The target is an addiction module toxin of the RelE/StbE family, from Pseudomonadota.

Target sequence: MKLVWSRFALSDRDSIFSYIEAENPRAAVHVDEQIANAARRLLDFPDSGRPGRVAGTRELVIPRTSYVAAYLVDGDTVRILRVLHGAQMWPDEVTNDD

Starting antibody Fv, numbered sequentially along each chain: VH: QVQLQESGPGLVKPSETLSLTCTVSGGSMSSELLYWGWIRQPPGKGLEWIGSILYSGSTYYNPSLKSRVTISVDTSKNQFSLKMNSMTAADTAVYYCARLRRSYNAEYYGGFDYDYSYWGQGTLVTVSS VL: QSALTQPPSVSGAPGQRVAISCTGSSANIGAGAGVHWYQQLPRTAPKLLIYGNNKRASGVPDRFSGSQSGTSASLVITGLQPEDEADYFCQSYDRSVNFLVFGTGTKVTVL

Co-folded model of the target and the binder:
Amino acid sequence: MKLVWSRFALSDRDSIFSYIEAENPRAAVHVDEQIANAARRLLDFPDSGRPGRVAGTRELVIPRTSYVAAYLVDGDTVRILRVLHGAQMWPDEVTNDD
Amino acid sequence: QVQLQESGPGLVKPSETLSLTCTVSGGSMSSELLYWGWIRQPPGKGLEWIGSILYSGSTYYNPSLKSRVTISVDTSKNQFSLKMNSMTAADTAVYYCARLRRSYNAEYYGGFDYDYSYWGQGTLVTVSS
Amino acid sequence: QSALTQPPSVSGAPGQRVAISCTGSSANIGAGAGVHWYQQLPRTAPKLLIYGNNKRASGVPDRFSGSQSGTSASLVITGLQPEDEADYFCQSYDRSVNFLVFGTGTKVTVL
Repeated sequence: MKLVWSRFALSDRDSIFSYIEAENPRAAVHVDEQIANAARRLLDFPDSGRPGRVAGTRELVIPRTSYVAAYLVDGDTVRILRVLHGAQMWPDEVTNDD
Repeated sequence: QVQLQESGPGLVKPSETLSLTCTVSGGSMSSELLYWGWIRQPPGKGLEWIGSILYSGSTYYNPSLKSRVTISVDTSKNQFSLKMNSMTAADTAVYYCARLRRSYNAEYYGGFDYDYSYWGQGTLVTVSS
Repeated sequence: QSALTQPPSVSGAPGQRVAISCTGSSANIGAGAGVHWYQQLPRTAPKLLIYGNNKRASGVPDRFSGSQSGTSASLVITGLQPEDEADYFCQSYDRSVNFLVFGTGTKVTVL
């Protein structure tokens, strides 16, 4: 299994890090590591997320954070599409635009 | 607030090894978005990148210096270090440690940008007999 | 050895506009790598001023602005103040040598 981050997911990680770091640099590092670790576990357990709000996707709750990773499994590849706050309005479409 | 502080000797004899340590406070090192770097500046001259390290131990070096540079990290002490062998008078400079932030850049073939968001105050290293 | 080229010095009177060029190549700025700018006040460490071509770091006044076109970038200071007298360095990533490159530095003098 291979792990791939979409450009939108990379941008989401950057935005989350900057948002948290403004108030708490240690928390920013911790949250980003939780996101990265949770994504890496999908290589062993690709179906561990729930069926996503957007058809054809799955969602993984990032432990001990309020964030959710939207992803899909395509052959031997786990593709992280977005990393979003669980309470925010989700987009009508989560694009696989790498 | 994230702060970086260099420590080590200010005087090194020719042919000896420079050893510097940077202590990080107010923040954590354990992120793949953050690189911990060394930069030097000869008196009255420009900045030269020496190299960087990830908290996992992966290193990146300036090719012109790579043969005599070793960068290491100790996350348990929130520190990273520079060793530079075979020092000469040309290596006299202010040495800075700095935190490099990786961010995604869509215009750069899907690559990354790297900017130095925090710097130490610098330490002058003089190479003299 | 790859370096970004800057003018050695520029000067202006208080209140004037000065511009600092940063010239690279197709291997760095021309490939789309972002340009970052640092201000180094006398006897101090550099401080991040502009990142990603045109984004101001926290606490940087809006009289500082950056831009990029082709293989070059520019830092502009409007409303020049005496405290802006410093050295300014650009920085980018160079794909051909796979490492970070700094500009040669520009001393800004306030007359």

All structures and binding effects described here are predicted by computation, and none was measured.

## Mutant 1: VH R101G

R101G, in CDR-H3, brings a large predicted loss against the starting design. The arginine forms a salt bridge with target D14, hydrogen-bonds to the D14 backbone and to S18, and lies against F17. Glycine has no side chain for any of this, and the complex can no longer be modelled with confidence. The arginine looks like an anchor, and it stays.

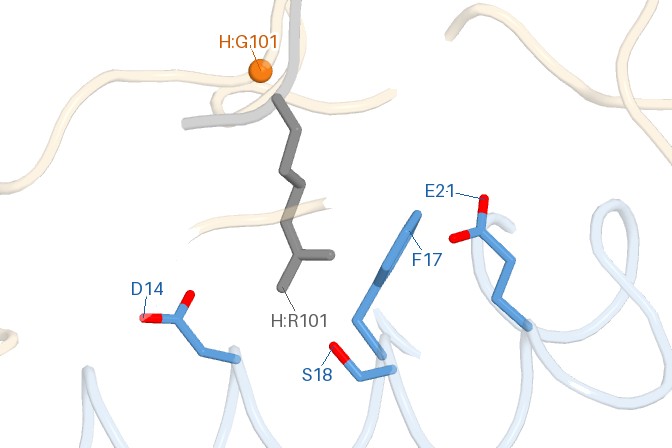
VH R101G is overlaid on the earlier pose near target D14, F17, S18 and E21, with the old side chain gray, the new one orange and target residues blue. Throughout, dashed lines are the polar contacts of just the one model drawn; a bond that most other predictions lack is treated as absent in the text.

## Mutant 2: VH G27S

With G27S in CDR-H1, predicted affinity rises sharply. Glycine only grazes target P25 and R26. Serine does likewise and also brushes V29, while VH S28 stops packing against that valine. So small a change in contacts does not explain the gain, but this mutant becomes the incumbent.

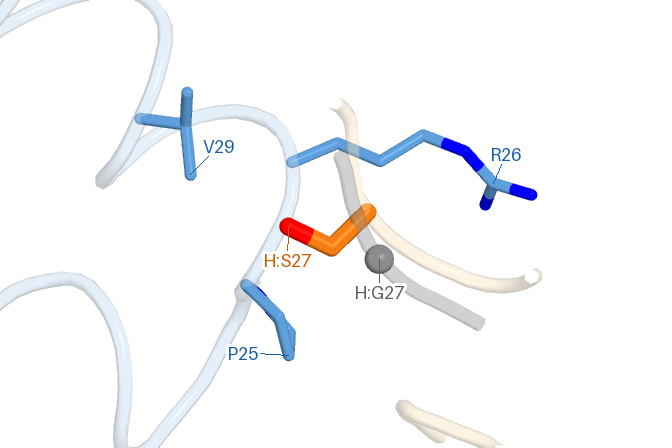
VH G27S is shown beside target P25, R26 and V29.

## Mutant 3: VH S103V, Y104H, Y118L

These CDR-H3 edits together rank far lower than the incumbent. VH S103 and Y118 have only glancing contact with target D14 and E21, respectively, whereas VH Y104 rests on target R7 and L10 and hydrogen-bonds to D14 through its backbone. The mutant has no reliable pose. The smaller, more polar histidine may cover that patch poorly, though either other edit could be responsible.

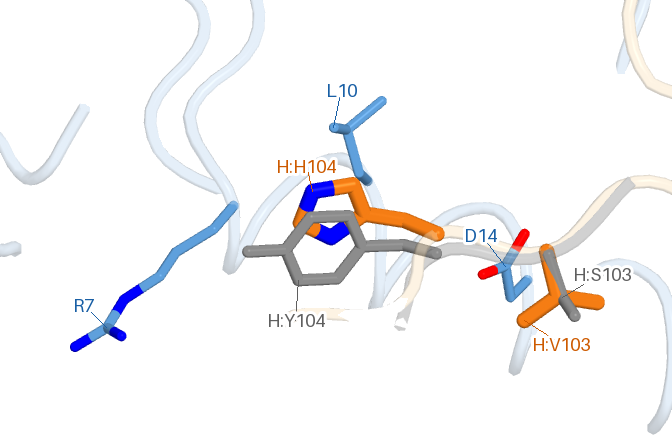
VH Y104H and S103V are overlaid on the earlier pose near target R7, L10 and D14.

## Mutant 4: VH S28P, Y104R, N105E

Combining S28P in CDR-H1 with Y104R and N105E in CDR-H3 gives a predicted gain. Where serine skimmed target V29, proline nestles against P25 and R26. VH R104 keeps the backbone bond to target D14, lies along L10 and R13, and pairs with D32, despite the like charge of R13. VH N105 had no stable partner, but glutamate makes a salt bridge with target R7 and hydrogen bonds to S11 and, through its backbone, D14, whose charge it also approaches.

The pose shifts. VH S103 now hydrogen-bonds to target D14 and VH Y108 meets R7, while VH E32 loses its salt bridge to R13 and VH R101 its bond to the D14 backbone. The new contacts plausibly outweigh the lost ones, and all three edits carry forward without any earning sole credit.

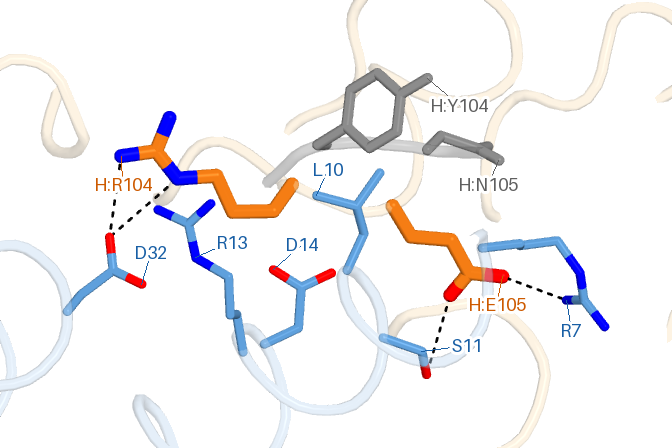
VH Y104R and N105E are shown near target R7, L10, S11, R13, D14 and D32, with the old binder overlaid on the new pose.

## Mutant 5: VH Y109M

The CDR-H3 mutant Y109M is predicted to bind much more weakly. Tyrosine lies against target R7, while methionine finds no lasting contact. An aromatic ring offers arginine a flat face that a flexible chain cannot, which may be why the edit costs so much.

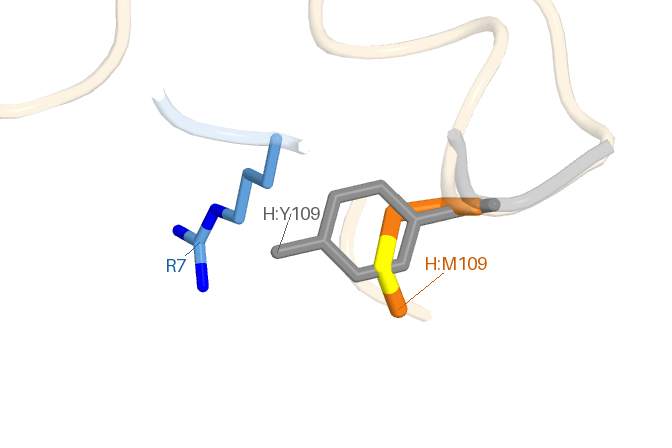
VH Y109M is shown with target R7.

## Mutant 6: VH R101V, R104I, Y108L and VL Y51H

Three CDR-H3 edits and one in the VL framework produce a large predicted loss. In the incumbent, VH R101 engages target F17, S18 and E21, VH R104 pairs with D32, VH Y108 covers R7, and VL Y51 hydrogen-bonds to S18. The aliphatic replacements cannot form salt bridges, and histidine has less reach than tyrosine. No dependable pose emerges, and losing R101 is a likely contributor, given mutant 1.

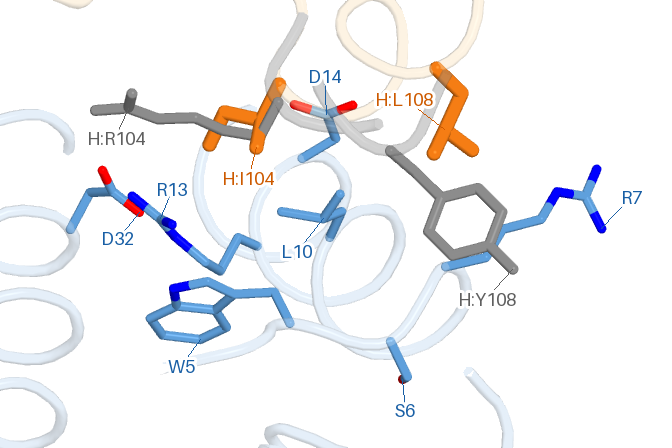
VH R104I and Y108L are shown near target W5, S6, R7, L10, R13, D14 and D32.

## Mutant 7: VH S27G, L33R, R104L, F112R

Predicted affinity rises with S27G and L33R in CDR-H1 plus R104L and F112R in CDR-H3. VH R33 keeps leucine's packing on target F17 and D32 and adds salt bridges to D14 and D32, although R13 is close. VH L104 gives up the D32 salt bridge but retains the contacts with target L10, R13 and D14, without repelling R13. In effect the positive charge moves to a position that reaches both aspartates, a plausible source of the gain.

The restored glycine still just skims the target, and VH 112 has no stable contact before or after. VH Y109 gains a hydrogen bond to target R7, while VL Y51 and K55 loosen from target S18 and S11. All four edits enter the incumbent.

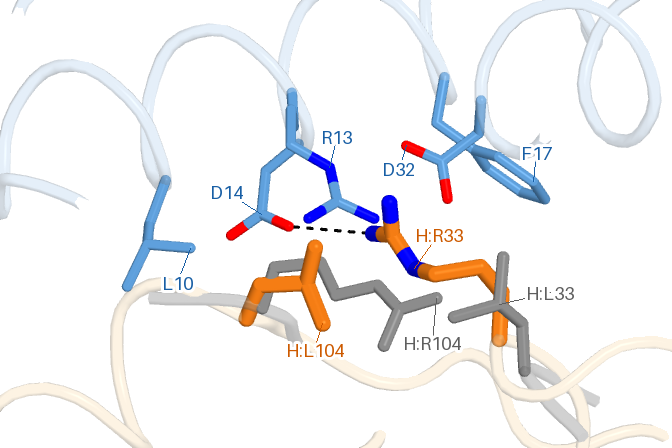
VH R104L and L33R are shown among target L10, R13, D14, F17 and D32.

## Mutant 8: VH S31N, S103P, L104G and VL Y51F

This set, spanning CDR-H1, CDR-H3 and the VL framework, ranks much lower. In the incumbent, VH S31 touches target V29, S103 hydrogen-bonds to D14, and L104 covers L10 and R13; VL Y51 hardly reaches S18. Proline removes a hydroxyl and constrains the loop, and glycine strips away packing. Either could explain why the mutant's pose is uncertain.

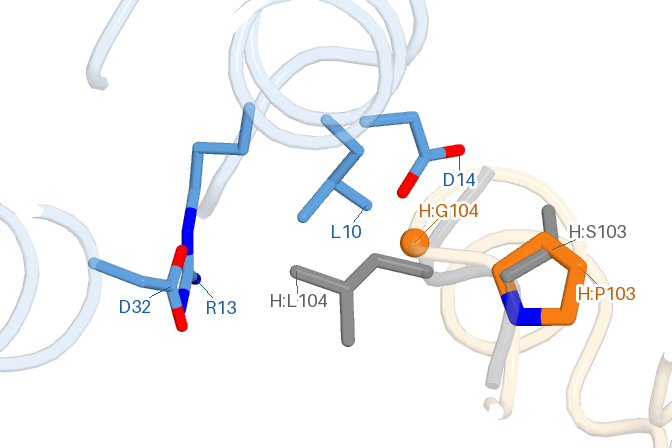
VH L104G and S103P are shown near target L10, R13, D14 and D32.

## Mutant 9: VH L34F, R99H, R101L

L34F in CDR-H1, with R99H and R101L in CDR-H3, is predicted to bind more weakly. Phenylalanine keeps target F17 and adds V29. However, both arginines lose their salt bridges to target E21, and VH L101 holds F17 without the hydrogen bond to S18. Extra hydrophobic contact apparently does not pay for leaving the glutamate without these partners.

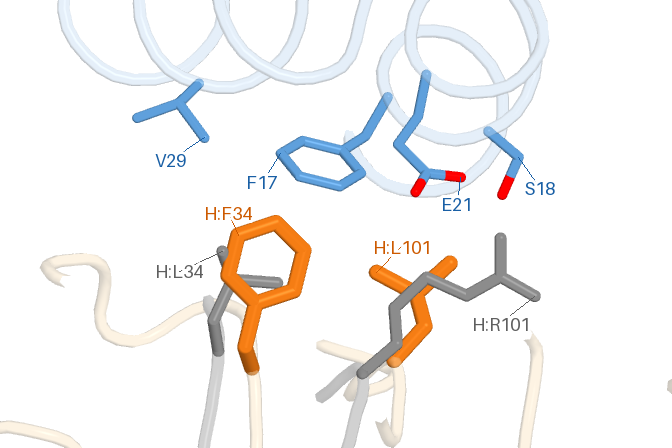
VH R101L and L34F are shown with target F17, S18, E21 and V29.

## Mutant 10: VH R33L, R102K, L104Y

Predicted affinity falls when R33L in CDR-H1 joins R102K and L104Y in CDR-H3. Tyrosine adds hydrogen bonds to target R13 and D32, and lysine, like the arginine before it, only brushes D14. VH L33 still packs against target F17 and D32 but cannot pair with the aspartates. VH L34 also leaves F17, and VH R101 loses E21. The lost salt bridges seem to matter more than the new hydrogen bonds.

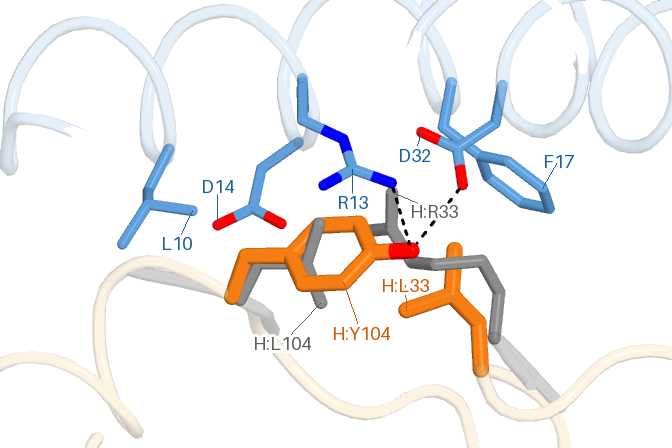
VH L104Y and R33L are shown among target L10, R13, D14, F17 and D32.

## Mutant 11: VH R33W, S103D, E105P, Y108K

A large predicted loss follows R33W in CDR-H1 and these three CDR-H3 edits. They remove the side chains that pair with target D14, D32 and R7, along with the tyrosine that now spans target S6, R7, L10 and D98. They could also put an acid beside D14 and a base beside R7. With no trustworthy pose, these possible causes cannot be separated.

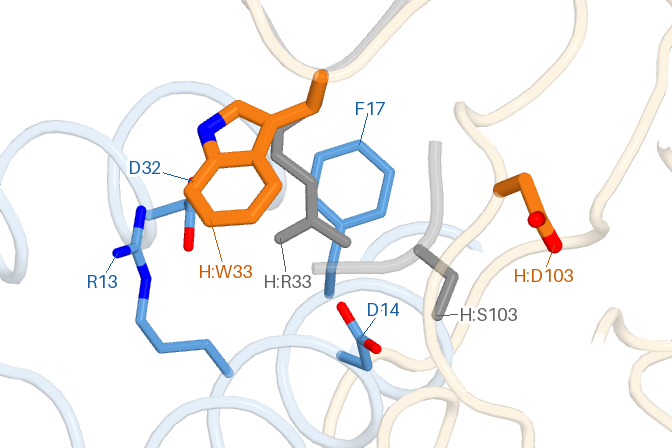
VH R33W and S103D are overlaid on the earlier pose near target R13, D14, F17 and D32.

## Mutant 12: VH R33G, Y108P, Y109F and VL S58I

This mutant, edited in CDR-H1, CDR-H3 and CDR-L2, ranks far below the incumbent. The pose moves, and all three VH positions lose steady contact, including the salt bridges from 33 to target D14 and D32 and the tyrosines' hold on R7. VL I58 packs against target A22, which serine only grazed, but that appears to be little compensation.

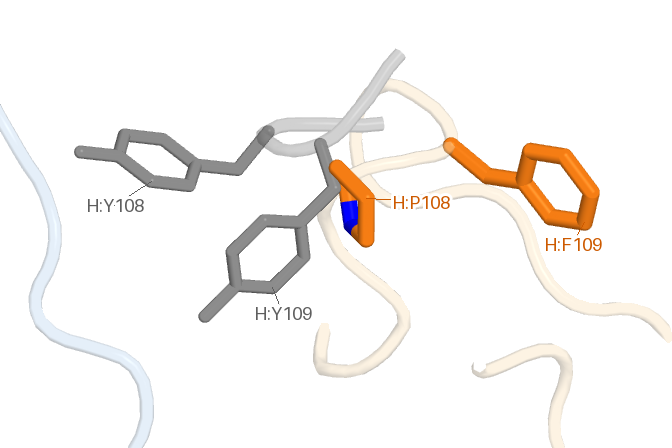
VH Y108P and Y109F are shown with the old binder overlaid on the new pose and no target residue close enough to draw.

## Mutant 13: VH R101P, Y109W and VL S58I

With two edits in CDR-H3 and one in CDR-L2, predicted affinity drops steeply. Proline cannot reproduce the bonds from VH R101 to target S18 and E21, and tryptophan lacks the hydroxyl of VH Y109, a residue that hydrogen-bonds to target R7. VL S58 had scarcely any contact to lose. The model settles on no convincing pose, as with glycine or valine at VH 101.

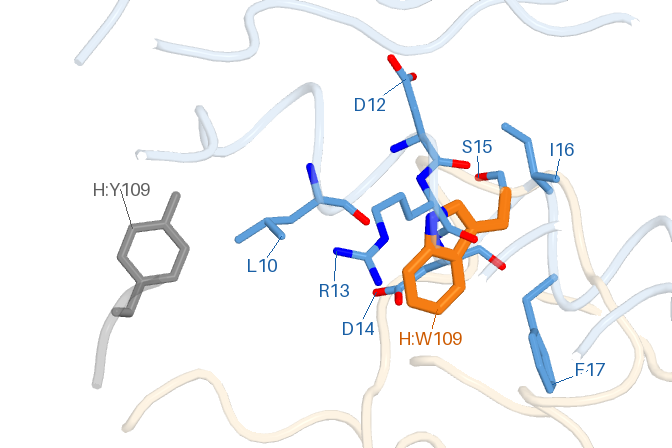
VH Y109W is overlaid on the earlier pose near target L10 and residues D12 through F17.

## Mutant 14: VL Y51F

Alone, the framework edit Y51F leaves predicted affinity essentially unchanged. Either ring only skims target S18, so the hydroxyl seems dispensable here, and the loss in mutant 8 probably came from its VH edits. The incumbent keeps tyrosine.

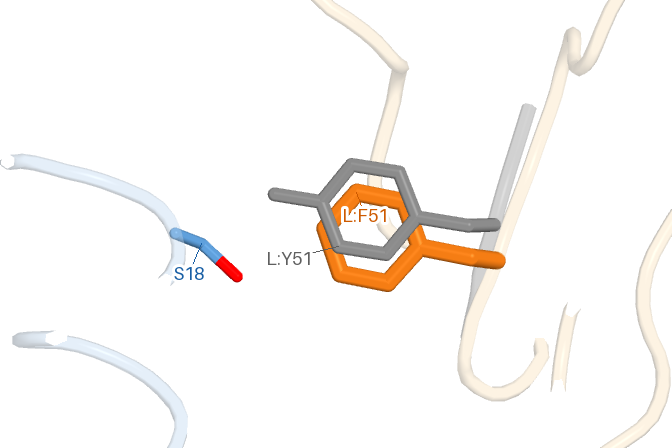
VL Y51F is shown beside target S18.

## Mutant 15: VH L104D

L104D in CDR-H3 is predicted to bind far more weakly. Aspartate keeps the contact with target L10 and the backbone bond to D14, and trades packing on R13 for a salt bridge. But it also sits close to target D14 and D32. Their repulsion probably dominates, since tyrosine, arginine and leucine have all been accommodated here.

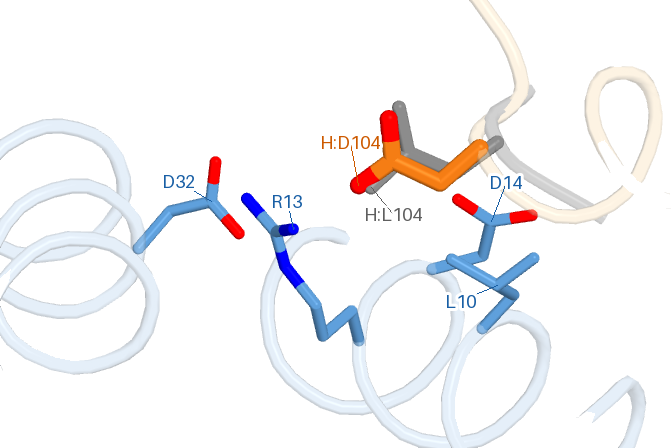
VH L104D is shown among target L10, R13, D14 and D32.

## Mutant 16: VH Y108N

Y108N, also in CDR-H3, ranks lower. Tyrosine spreads across target S6, R7, L10 and D98 and hydrogen-bonds to D98, whereas asparagine retains only R7. It is probably too short to span this surface.

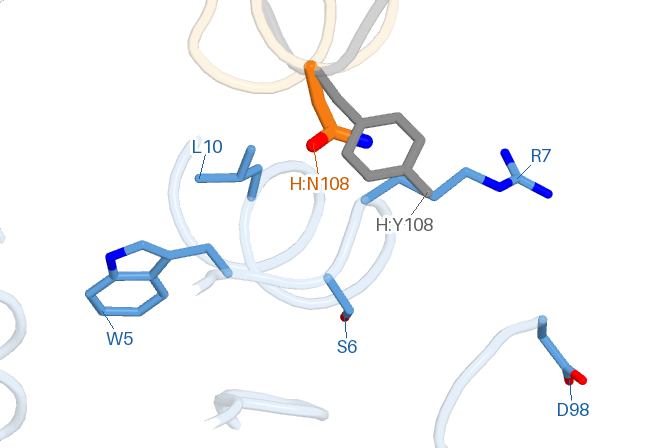
VH Y108N is shown near target W5, S6, R7, L10 and D98.

## What the target wants

The best design is mutant 7, which carries VH S28P, L33R, Y104L, N105E and F112R. It has a confidently modelled interface and a large predicted gain over the start.

Final sequence: VH: QVQLQESGPGLVKPSETLSLTCTVSGGPMSSERLYWGWIRQPPGKGLEWIGSILYSGSTYYNPSLKSRVTISVDTSKNQFSLKMNSMTAADTAVYYCARLRRSLEAEYYGGRDYDYSYWGQGTLVTVSS VL: QSALTQPPSVSGAPGQRVAISCTGSSANIGAGAGVHWYQQLPRTAPKLLIYGNNKRASGVPDRFSGSQSGTSASLVITGLQPEDEADYFCQSYDRSVNFLVFGTGTKVTVL

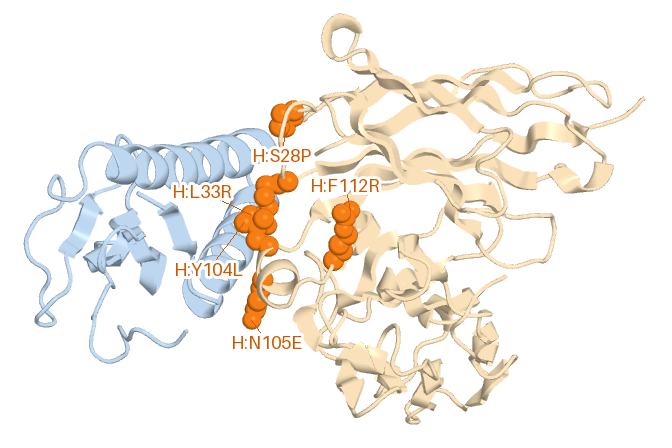
The final complex is shown with the target pale blue, the binder pale orange and the side chains that differ from the start as orange spheres.

The predictions favor an interface carried by CDR-H1 and CDR-H3, with charges matched to the target's helical face. Arginines at VH 33, 99 and 101 meet target D14, D32 and E21, with R33, R101 and VH L34 also covering F17. Around target R7, the preferred arrangement is glutamate at VH 105 and tyrosines at 108 and 109. Leucine at VH 104 covers target L10 and R13, serine at 103 hydrogen-bonds to D14, and proline at 28 fits against P25, R26 and V29. Single edits support R101, Y108 and Y109 directly, while the other preferences rest mainly on combined edits.

The predictions argue against removing those arginines, replacing the tyrosine rings with smaller or flexible side chains, or placing an acid at VH 104. A new salt bridge or hydrogen bond has to be weighed against the charges around it and the contacts it displaces.